Student: How can a small protein grip a surface where charged side chains, well solvated by water, lie among greasy ones? That is the problem on this winged helix-turn-helix transcriptional regulator from Halobellus.

Target: MNILLGNRTHVIERIENEVEMLERHLRVLRLVIRNEPIGIVQLADELSIPDHKVRYSLRVLEEEGLIEPTDRGATTTDDLRTYLNGANDRIDGLRERVGALAIGGGSGDRDNAATADTRASEP

Starting 68-residue minibinder: DEFEEALEEAREALREAIEEGGGVSWEVFDGVDDAAERLARREDRSIDEVLDEYDEEKEELYAEYRRR

Modelled complex:
């Protein structure tokens, strides 16, 4: 960390933020696929997240060409199927790569947990 | 500043839509998102952190939108 540069988001935290945003974008996309046309208020209620985060996700999805706005809400585009075919393979690959990064015991602890005391990470 | 100006424009558009009984195009809020993205990049912060730091006036804008 360099004090002259001020506070910065650390690399793991940046990745966590990006994954969190991706998760939200995909949750929004799935709801649009299932319920199109669907608007911001209904999406936010279904997902239990703030309206402004739903709107930002819709903007990202629109910029990628996956949805488009209409008078009745968001709808999917013709490019969606092609995108989804490639995306699943990419996400599977990311899952495998991230799983290989465990710093401690990634599959859980070996303690004597007769009482649900399972630690999420190990040194 | 630019973020406050974008909020004021969105507020006025919301008021007009409510008075006319029509829906508000979500595109009126694009300026708010643009300003937030620039601020996040400038400060090396996530967009969600910037969006979550609304003051009382900004929070009222979204609450008014929901009450429609």
């Amino acid at each position: 960390m360099n004090i002259l540069l001020g506070n910065r988001t650390h690399v793991i935290e940046r990745i966590e933020n990006e994954v969190e945003m991706l998760e939200r974008h995909l949750r929004v996309l799935r709801l649009v696929i299932r319920n199109e046309p669907i608007g911001i208020v209904q999406l936010a209620d279904e997902l239990s997240i703030p309206d402004h985060k739903v709107r930002y996700s819709l903007r990202v999805l629109e910029e990628e060409g996956l949805i488009e706005p209409t008078d009745r809400g968001a709808t999917t585009t013709d490019d969606l199927r092609t995108y989804l075919n490639g995306a699943n393979d990419r996400i599977d690959g990311l899952r495998e790569r991230v799983g290989a990064l465990a710093i401690g015991g990634g599959s859980g602890d070996r303690d004597n947990a007769a009482t649900a005391d399972t630690r999420a990470s190990e040194p | 500043d630019e973020f406050e100006e974008a909020l004021e424009e969105a507020r006025e558009a919301l008021r007009e839509a409510i008075e006319e009984g029509g829906g508000v195009s979500w595109e009126v809020f694009d300026g708010v998102d643009d300003a937030a993205e620039r601020l996040a990049r400038r400060e090396d912060r996530s967009i969600d952190e910037v969006l979550d730091e609304y003051d009382e006036e900004k929070e009222e804008l979204y609450a008014e939108y929901r009450r429609r």

Tutor: It has to replace that water with suitable partners, opposite charges for the former and close packing for the latter. Here the binder's second and third helices lie against a largely helical site. All structures and binding changes we discuss are computed predictions, not measurements. Each variant is compared with the baseline, the best design so far.

Student: In the model, does the binder edit Tyr62Asn tighten or loosen the complex?

Tutor: It loosens it. Tyr62, in the third helix, packs against the target's His52 and Arg55 and hydrogen-bonds to that arginine. Asparagine is probably too short to fill this space, and the variant has no reliable placement.

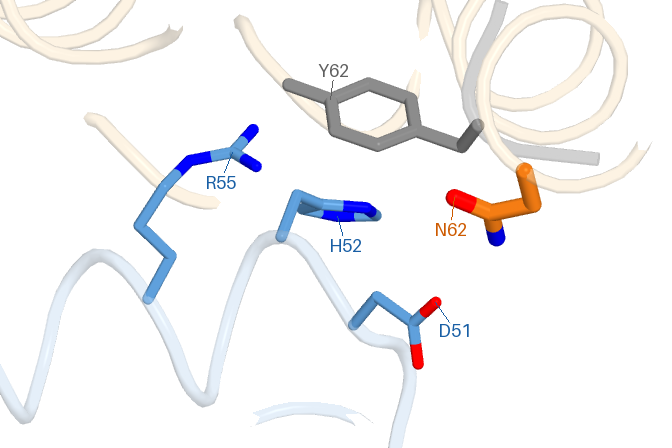
Tyr62Asn, overlaid on the baseline pose near target Asp51, His52 and Arg55, with the old side chain gray, the new one orange and target residues blue. Here and below, any dashes link polar atoms that lie close in one sampled model; some don't hold up in repeat predictions, and the text doesn't count them.

Student: Is predicted binding diminished in the Asp30Gln/Glu37Val variant?

Tutor: Yes, diminished. In the second helix, Asp30 makes a backbone hydrogen bond with target Arg59, while Glu37 packs against and hydrogen-bonds to target Tyr56. Removing two acids near an arginine may explain the uncertain pose, but neither edit can be singled out.

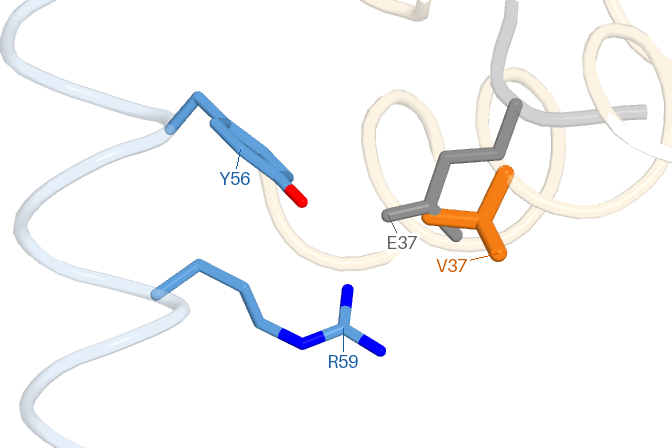
Glu37Val beside target Tyr56 and Arg59.

Student: Is modelled binding preserved with Asp33Ala/Arg66Gln?

Tutor: No, it's reduced, and the docking becomes doubtful. Asp33, in the second helix, rests against target Tyr56 and Arg59; Arg66, late in the third, forms a salt bridge with target Asp51. Alanine offers less packing and glutamine no charge, so either could matter.

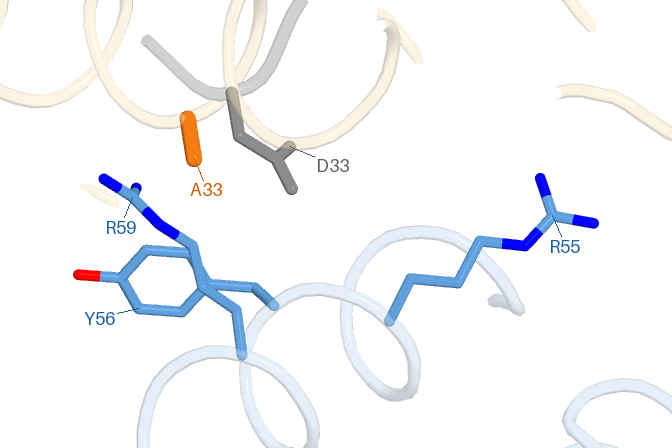
Asp33Ala with target Arg55, Tyr56 and Arg59.

Student: Could Glu37Ile/Asp48Phe cost the binder some of its grip?

Tutor: Yes, the predicted grip loosens. Asp48, in the third helix, pairs with target Arg24 and lies against target Lys53. Hydrophobic replacements can supply neither that salt bridge nor Glu37's hydrogen bond, though no trustworthy pose shows what they do instead.

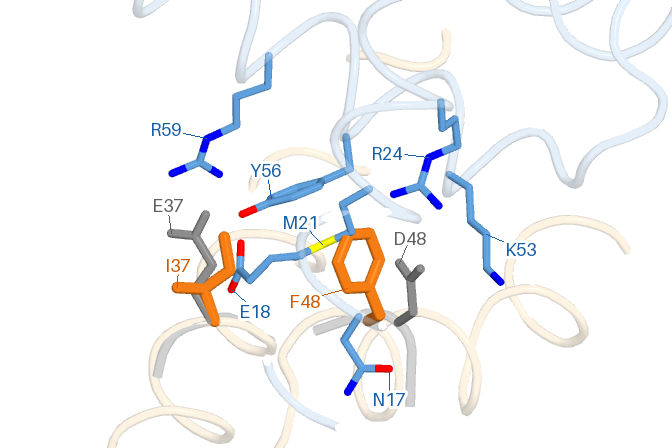
Asp48Phe and Glu37Ile overlaid on the baseline pose, near target Met21, Arg24, Lys53, Tyr56 and Arg59.

Student: Does the Glu37Arg variant hold on more tightly?

Tutor: Seemingly not; its modelled grip loosens and its position is unclear. This isolates position 37. Arginine removes the carboxylate that bonds to target Tyr56 and probably brings positive charge uncomfortably near target Arg59.

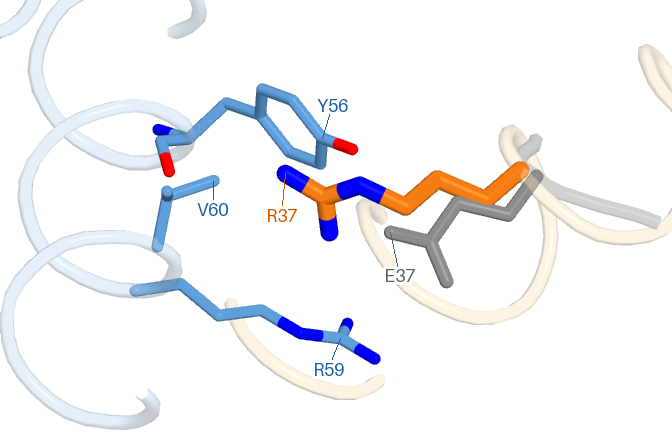
Glu37Arg overlaid on the baseline pose beside target Tyr56, Arg59 and Val60.

Student: Does Asp44Ile tighten or loosen the computed complex?

Tutor: It loosens it, leaving no dependable arrangement. Asp44, in the loop between the second and third helices, forms a salt bridge with target Arg14. Isoleucine cannot, and may also suit the turn poorly.

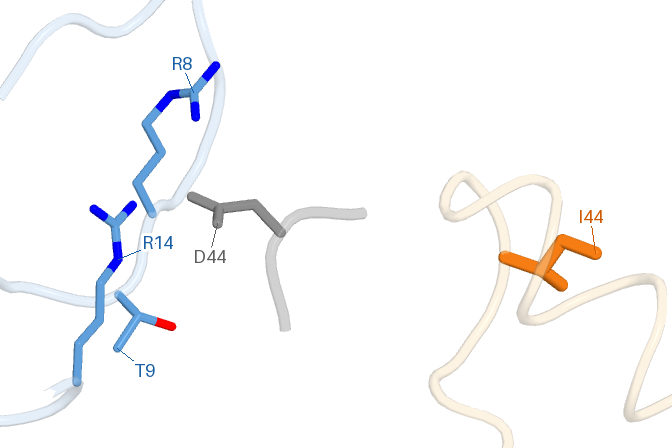
Asp44Ile overlaid on the baseline pose near target Arg8, Thr9 and Arg14.

Student: Does Asp52Ser diminish binding?

Tutor: The prediction says it does. The binder's Asp52, in the third helix, hydrogen-bonds to the target's His52 and pairs with its Lys53. The new pose is unresolved, but serine's short, neutral hydroxyl is presumably a poor substitute for the charge.

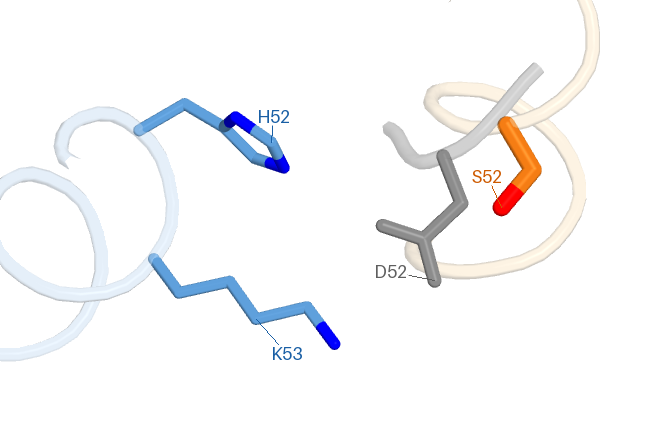
Asp52Ser overlaid on the baseline pose beside target His52 and Lys53.

Student: Is binding preserved in the Tyr65Arg variant?

Tutor: No, it's predicted to fall, with no convincing placement. Tyr65, near the end of the third helix, only grazes target Ile40. An aromatic ring may suit that greasy neighbour better than a charge does, but so faint a contact explains little.

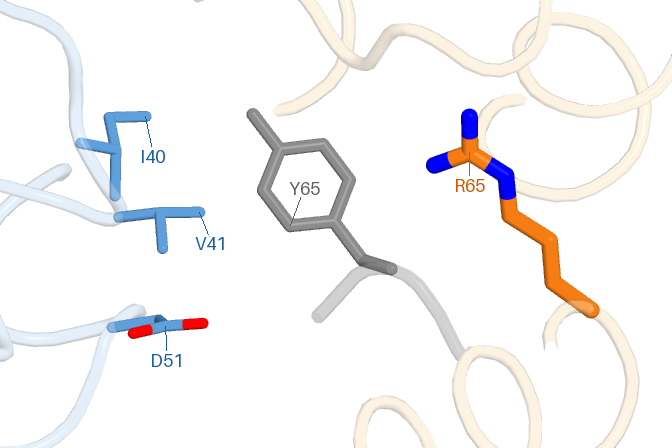
Tyr65Arg overlaid on the baseline pose near target Ile40, Val41 and Asp51.

Student: Could Glu9Lys/Gly23Pro cost the binder some grip?

Tutor: No, the predicted grip tightens greatly, and this becomes the baseline. Position 9, in the first helix, makes no lasting target contact either way. Gly23, in the loop before the second helix, made none, while Pro23 brushes target Asp71.

Elsewhere, binder Trp26 gains packing on target Gly73, Asp30 a salt bridge to target Arg55, and Leu51 a backbone hydrogen bond with target His52. Proline may stiffen the loop and seat the helix better, but the credit belongs to the pair.

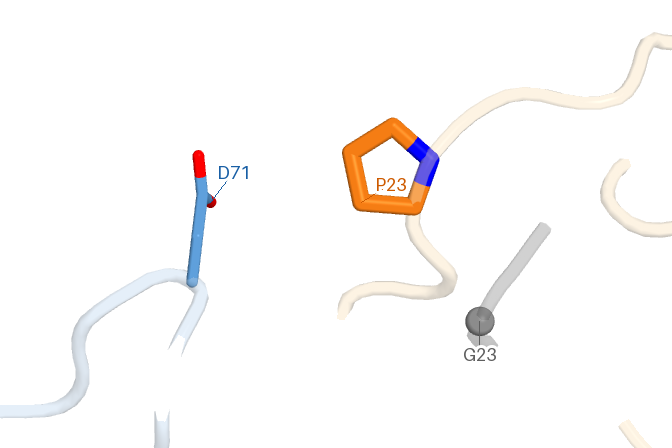
Gly23Pro beside target Asp71.

Student: Does Tyr62Phe hold on more tightly?

Tutor: Seemingly not; its computed grip is far looser. Tyr62 now packs on target Asp51, His52 and Arg55, whereas phenylalanine trades Arg55 for Ile40. Binder Trp26 shifts from target Gly73 to Ile67, and binder Asp55 gains a hydrogen bond to target His52. Together with the asparagine result, this suggests that the polar surroundings favor both ring and hydroxyl.

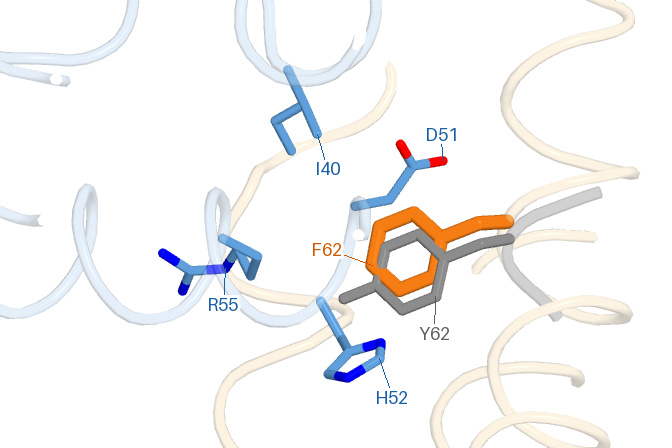
Tyr62Phe among target Ile40, Asp51, His52 and Arg55.

Student: In the model, does Asp30Ser/Leu51Arg tighten or loosen the complex?

Tutor: It loosens it severely, and the pose becomes unreliable. Serine cannot keep Asp30's salt bridge to target Arg55. Leu51, in the third helix, contacts target His52 and Tyr56, and arginine there adds charge to an already basic area. Their separate costs are unknown.

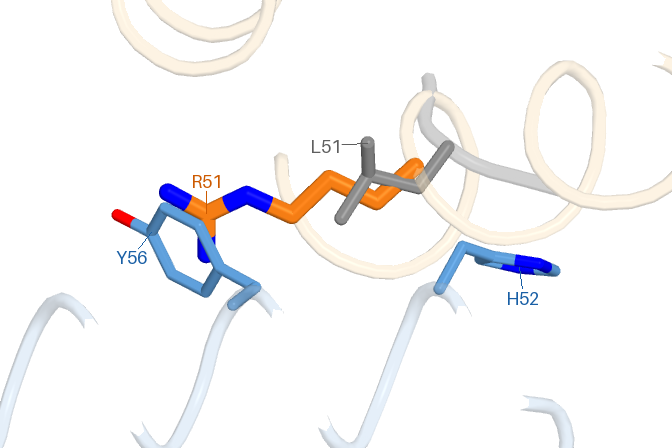
Leu51Arg overlaid on the baseline pose beside target His52 and Tyr56.

Student: Is predicted binding diminished with Glu37Lys?

Tutor: Yes, sharply. In this baseline, Glu37 also pairs with target Arg59. Lysine still packs on target Tyr56 and finds a salt bridge to target Glu63, but loses the hydrogen bond and puts like charge beside Arg59. Binder Asp44 also loses target Arg14, and binder Ile47 loses target Met21. As with arginine, positive charge appears ill-suited here.

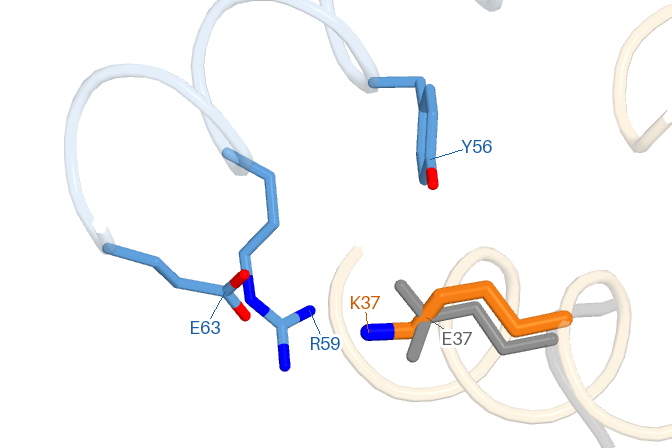
Glu37Lys with target Tyr56, Arg59 and Glu63.

Student: Is modelled binding preserved with Glu49Leu?

Tutor: Preserved and improved, so the edit joins the baseline. Glu49, in the third helix, scarcely reaches target Asn2, and leucine has no persistent target contact. Binder Leu51 even loses its backbone hydrogen bond to target His52. The contacts don't explain this gain.

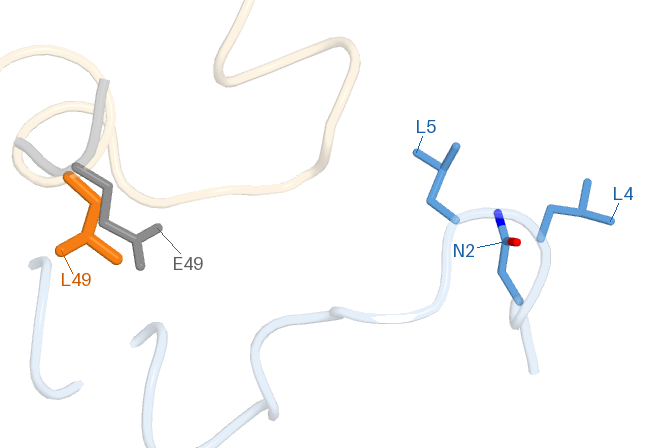
Glu49Leu near target Asn2, Leu4 and Leu5.

Student: Could Asp55Lys cost some grip?

Tutor: No, the predicted grip stays about as before, and Asp55 is retained. This third-helix residue just skims target His52, and lysine makes no steady contact. Hydrogen bonds appear from binder Trp26 to target Arg55 and from binder Leu51 and Asp52 to target His52, without evident benefit. This peripheral position seems to tolerate either charge.

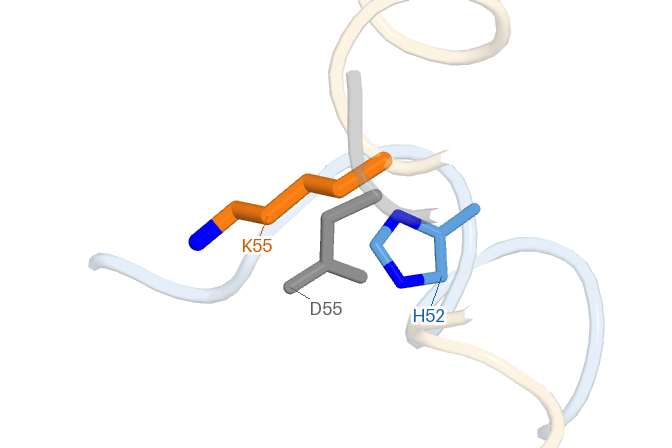
Asp55Lys near target His52.

Student: Does the Glu43Pro variant hold on more tightly?

Tutor: Seemingly not; its modelled grip is much weaker and its docking uncertain. Glu43 ends the second helix and hardly meets target Arg8. Proline lacks a backbone NH and restricts the chain, so it may distort the helix end and displace neighbouring Asp44.

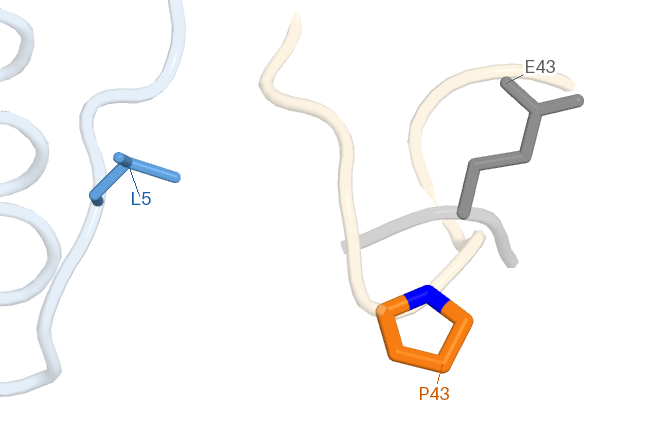
Glu43Pro near target Leu5.

Student: Does Phe29Tyr/Glu37Asn tighten or loosen the computed complex?

Tutor: It loosens it greatly, with no credible pose. Phe29, in the second helix, packs on target Arg55, where an added hydroxyl might not fit. Asparagine at 37 ends the repulsion from target Glu63 but forfeits the salt bridge to target Arg59. Given the other results at 37, tyrosine may not be to blame.

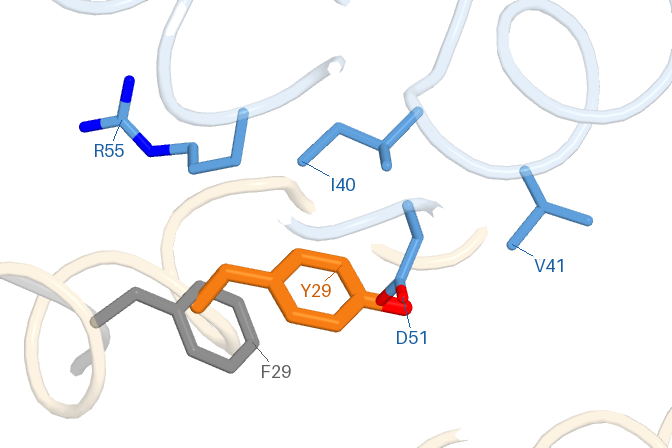
Phe29Tyr near target Ile40, Val41, Asp51 and Arg55.

Student: Is binding diminished in the Lys58Met variant?

Tutor: No, it's predicted to be enhanced, and the edit is carried forward. Both residues pack on target His52 from the third helix. Methionine offers a similar reach without the charge, plausibly an advantage beside a basic patch. Binder Trp26 gains target Gly39 and Tyr62 gains target Ile40, although Leu51 leaves target Tyr56.

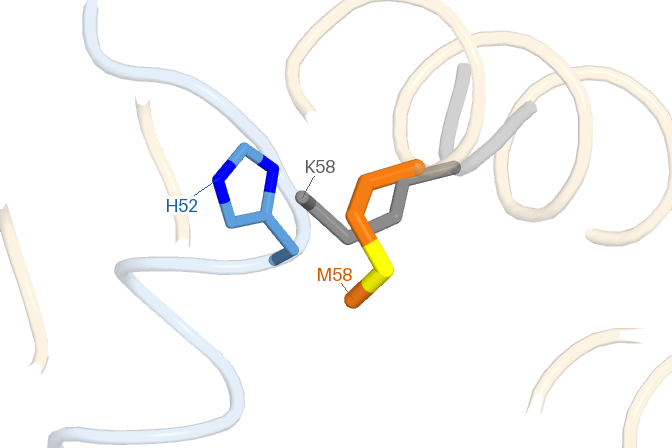
Lys58Met against target His52.

Student: Is modelled binding preserved with Asp1Ser?

Tutor: Yes, essentially preserved, and the baseline stands. Neither residue at the binder's amino terminus keeps contact with the target, so little change makes sense.

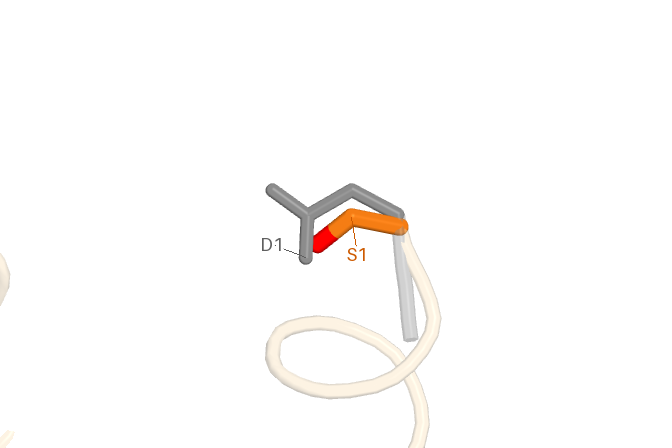
Asp1Ser, with no target residue close enough to be drawn.

Student: Which design comes out best overall?

Tutor: The one carrying Glu9Lys/Gly23Pro/Glu49Leu/Lys58Met. Its predicted binding is far better than the starting design's, and its interface is modelled with confidence.

Final sequence: DEFEEALEKAREALREAIEEGGPVSWEVFDGVDDAAERLARREDRSIDLVLDEYDEEMEELYAEYRRR

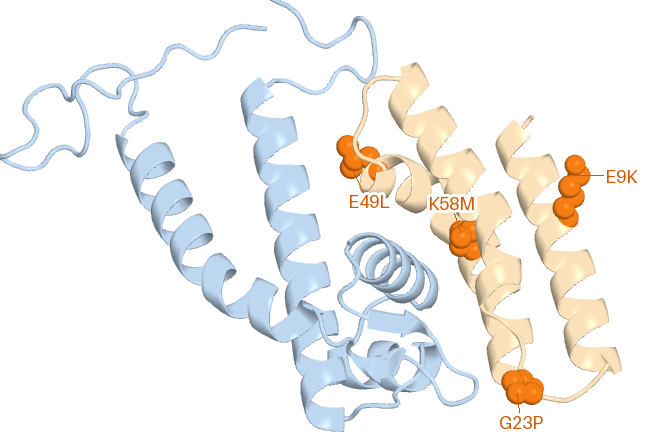
The whole final complex, with the target pale blue, the binder pale orange and side chains that differ from the start as orange spheres.

Student: So what does this target want from a binder?

Tutor: The predictions favor acids facing its basic residues: binder Asp30, Asp34 and Glu37 around target Arg55 and Arg59, then Asp44, Asp48 and Asp52 against target Arg14, Arg24 and Lys53 respectively. Single edits support positions 37, 44 and 52 most directly. Binder Arg66 supplies the opposite charge for target Asp45 and Asp51.

Among those charges, the models favor broad packing. Binder Trp26, never edited, nestles among target Ile40, Leu58, Pro69 and Ala74. Phe29 lies on target Arg55, Ile47 on target Met21 and Tyr56, and Tyr65 on target Ile40 and Val41. Position 62 does best with tyrosine, hydroxyl included, and 58 with neutral methionine rather than lysine. Away from the centre, Leu49 and the Lys9/Pro23 pair are favored for less certain reasons.

The predictions argue against positive charge at 37, arginine at 65, proline at 43, and trading the salt-bridging acids for neutral side chains.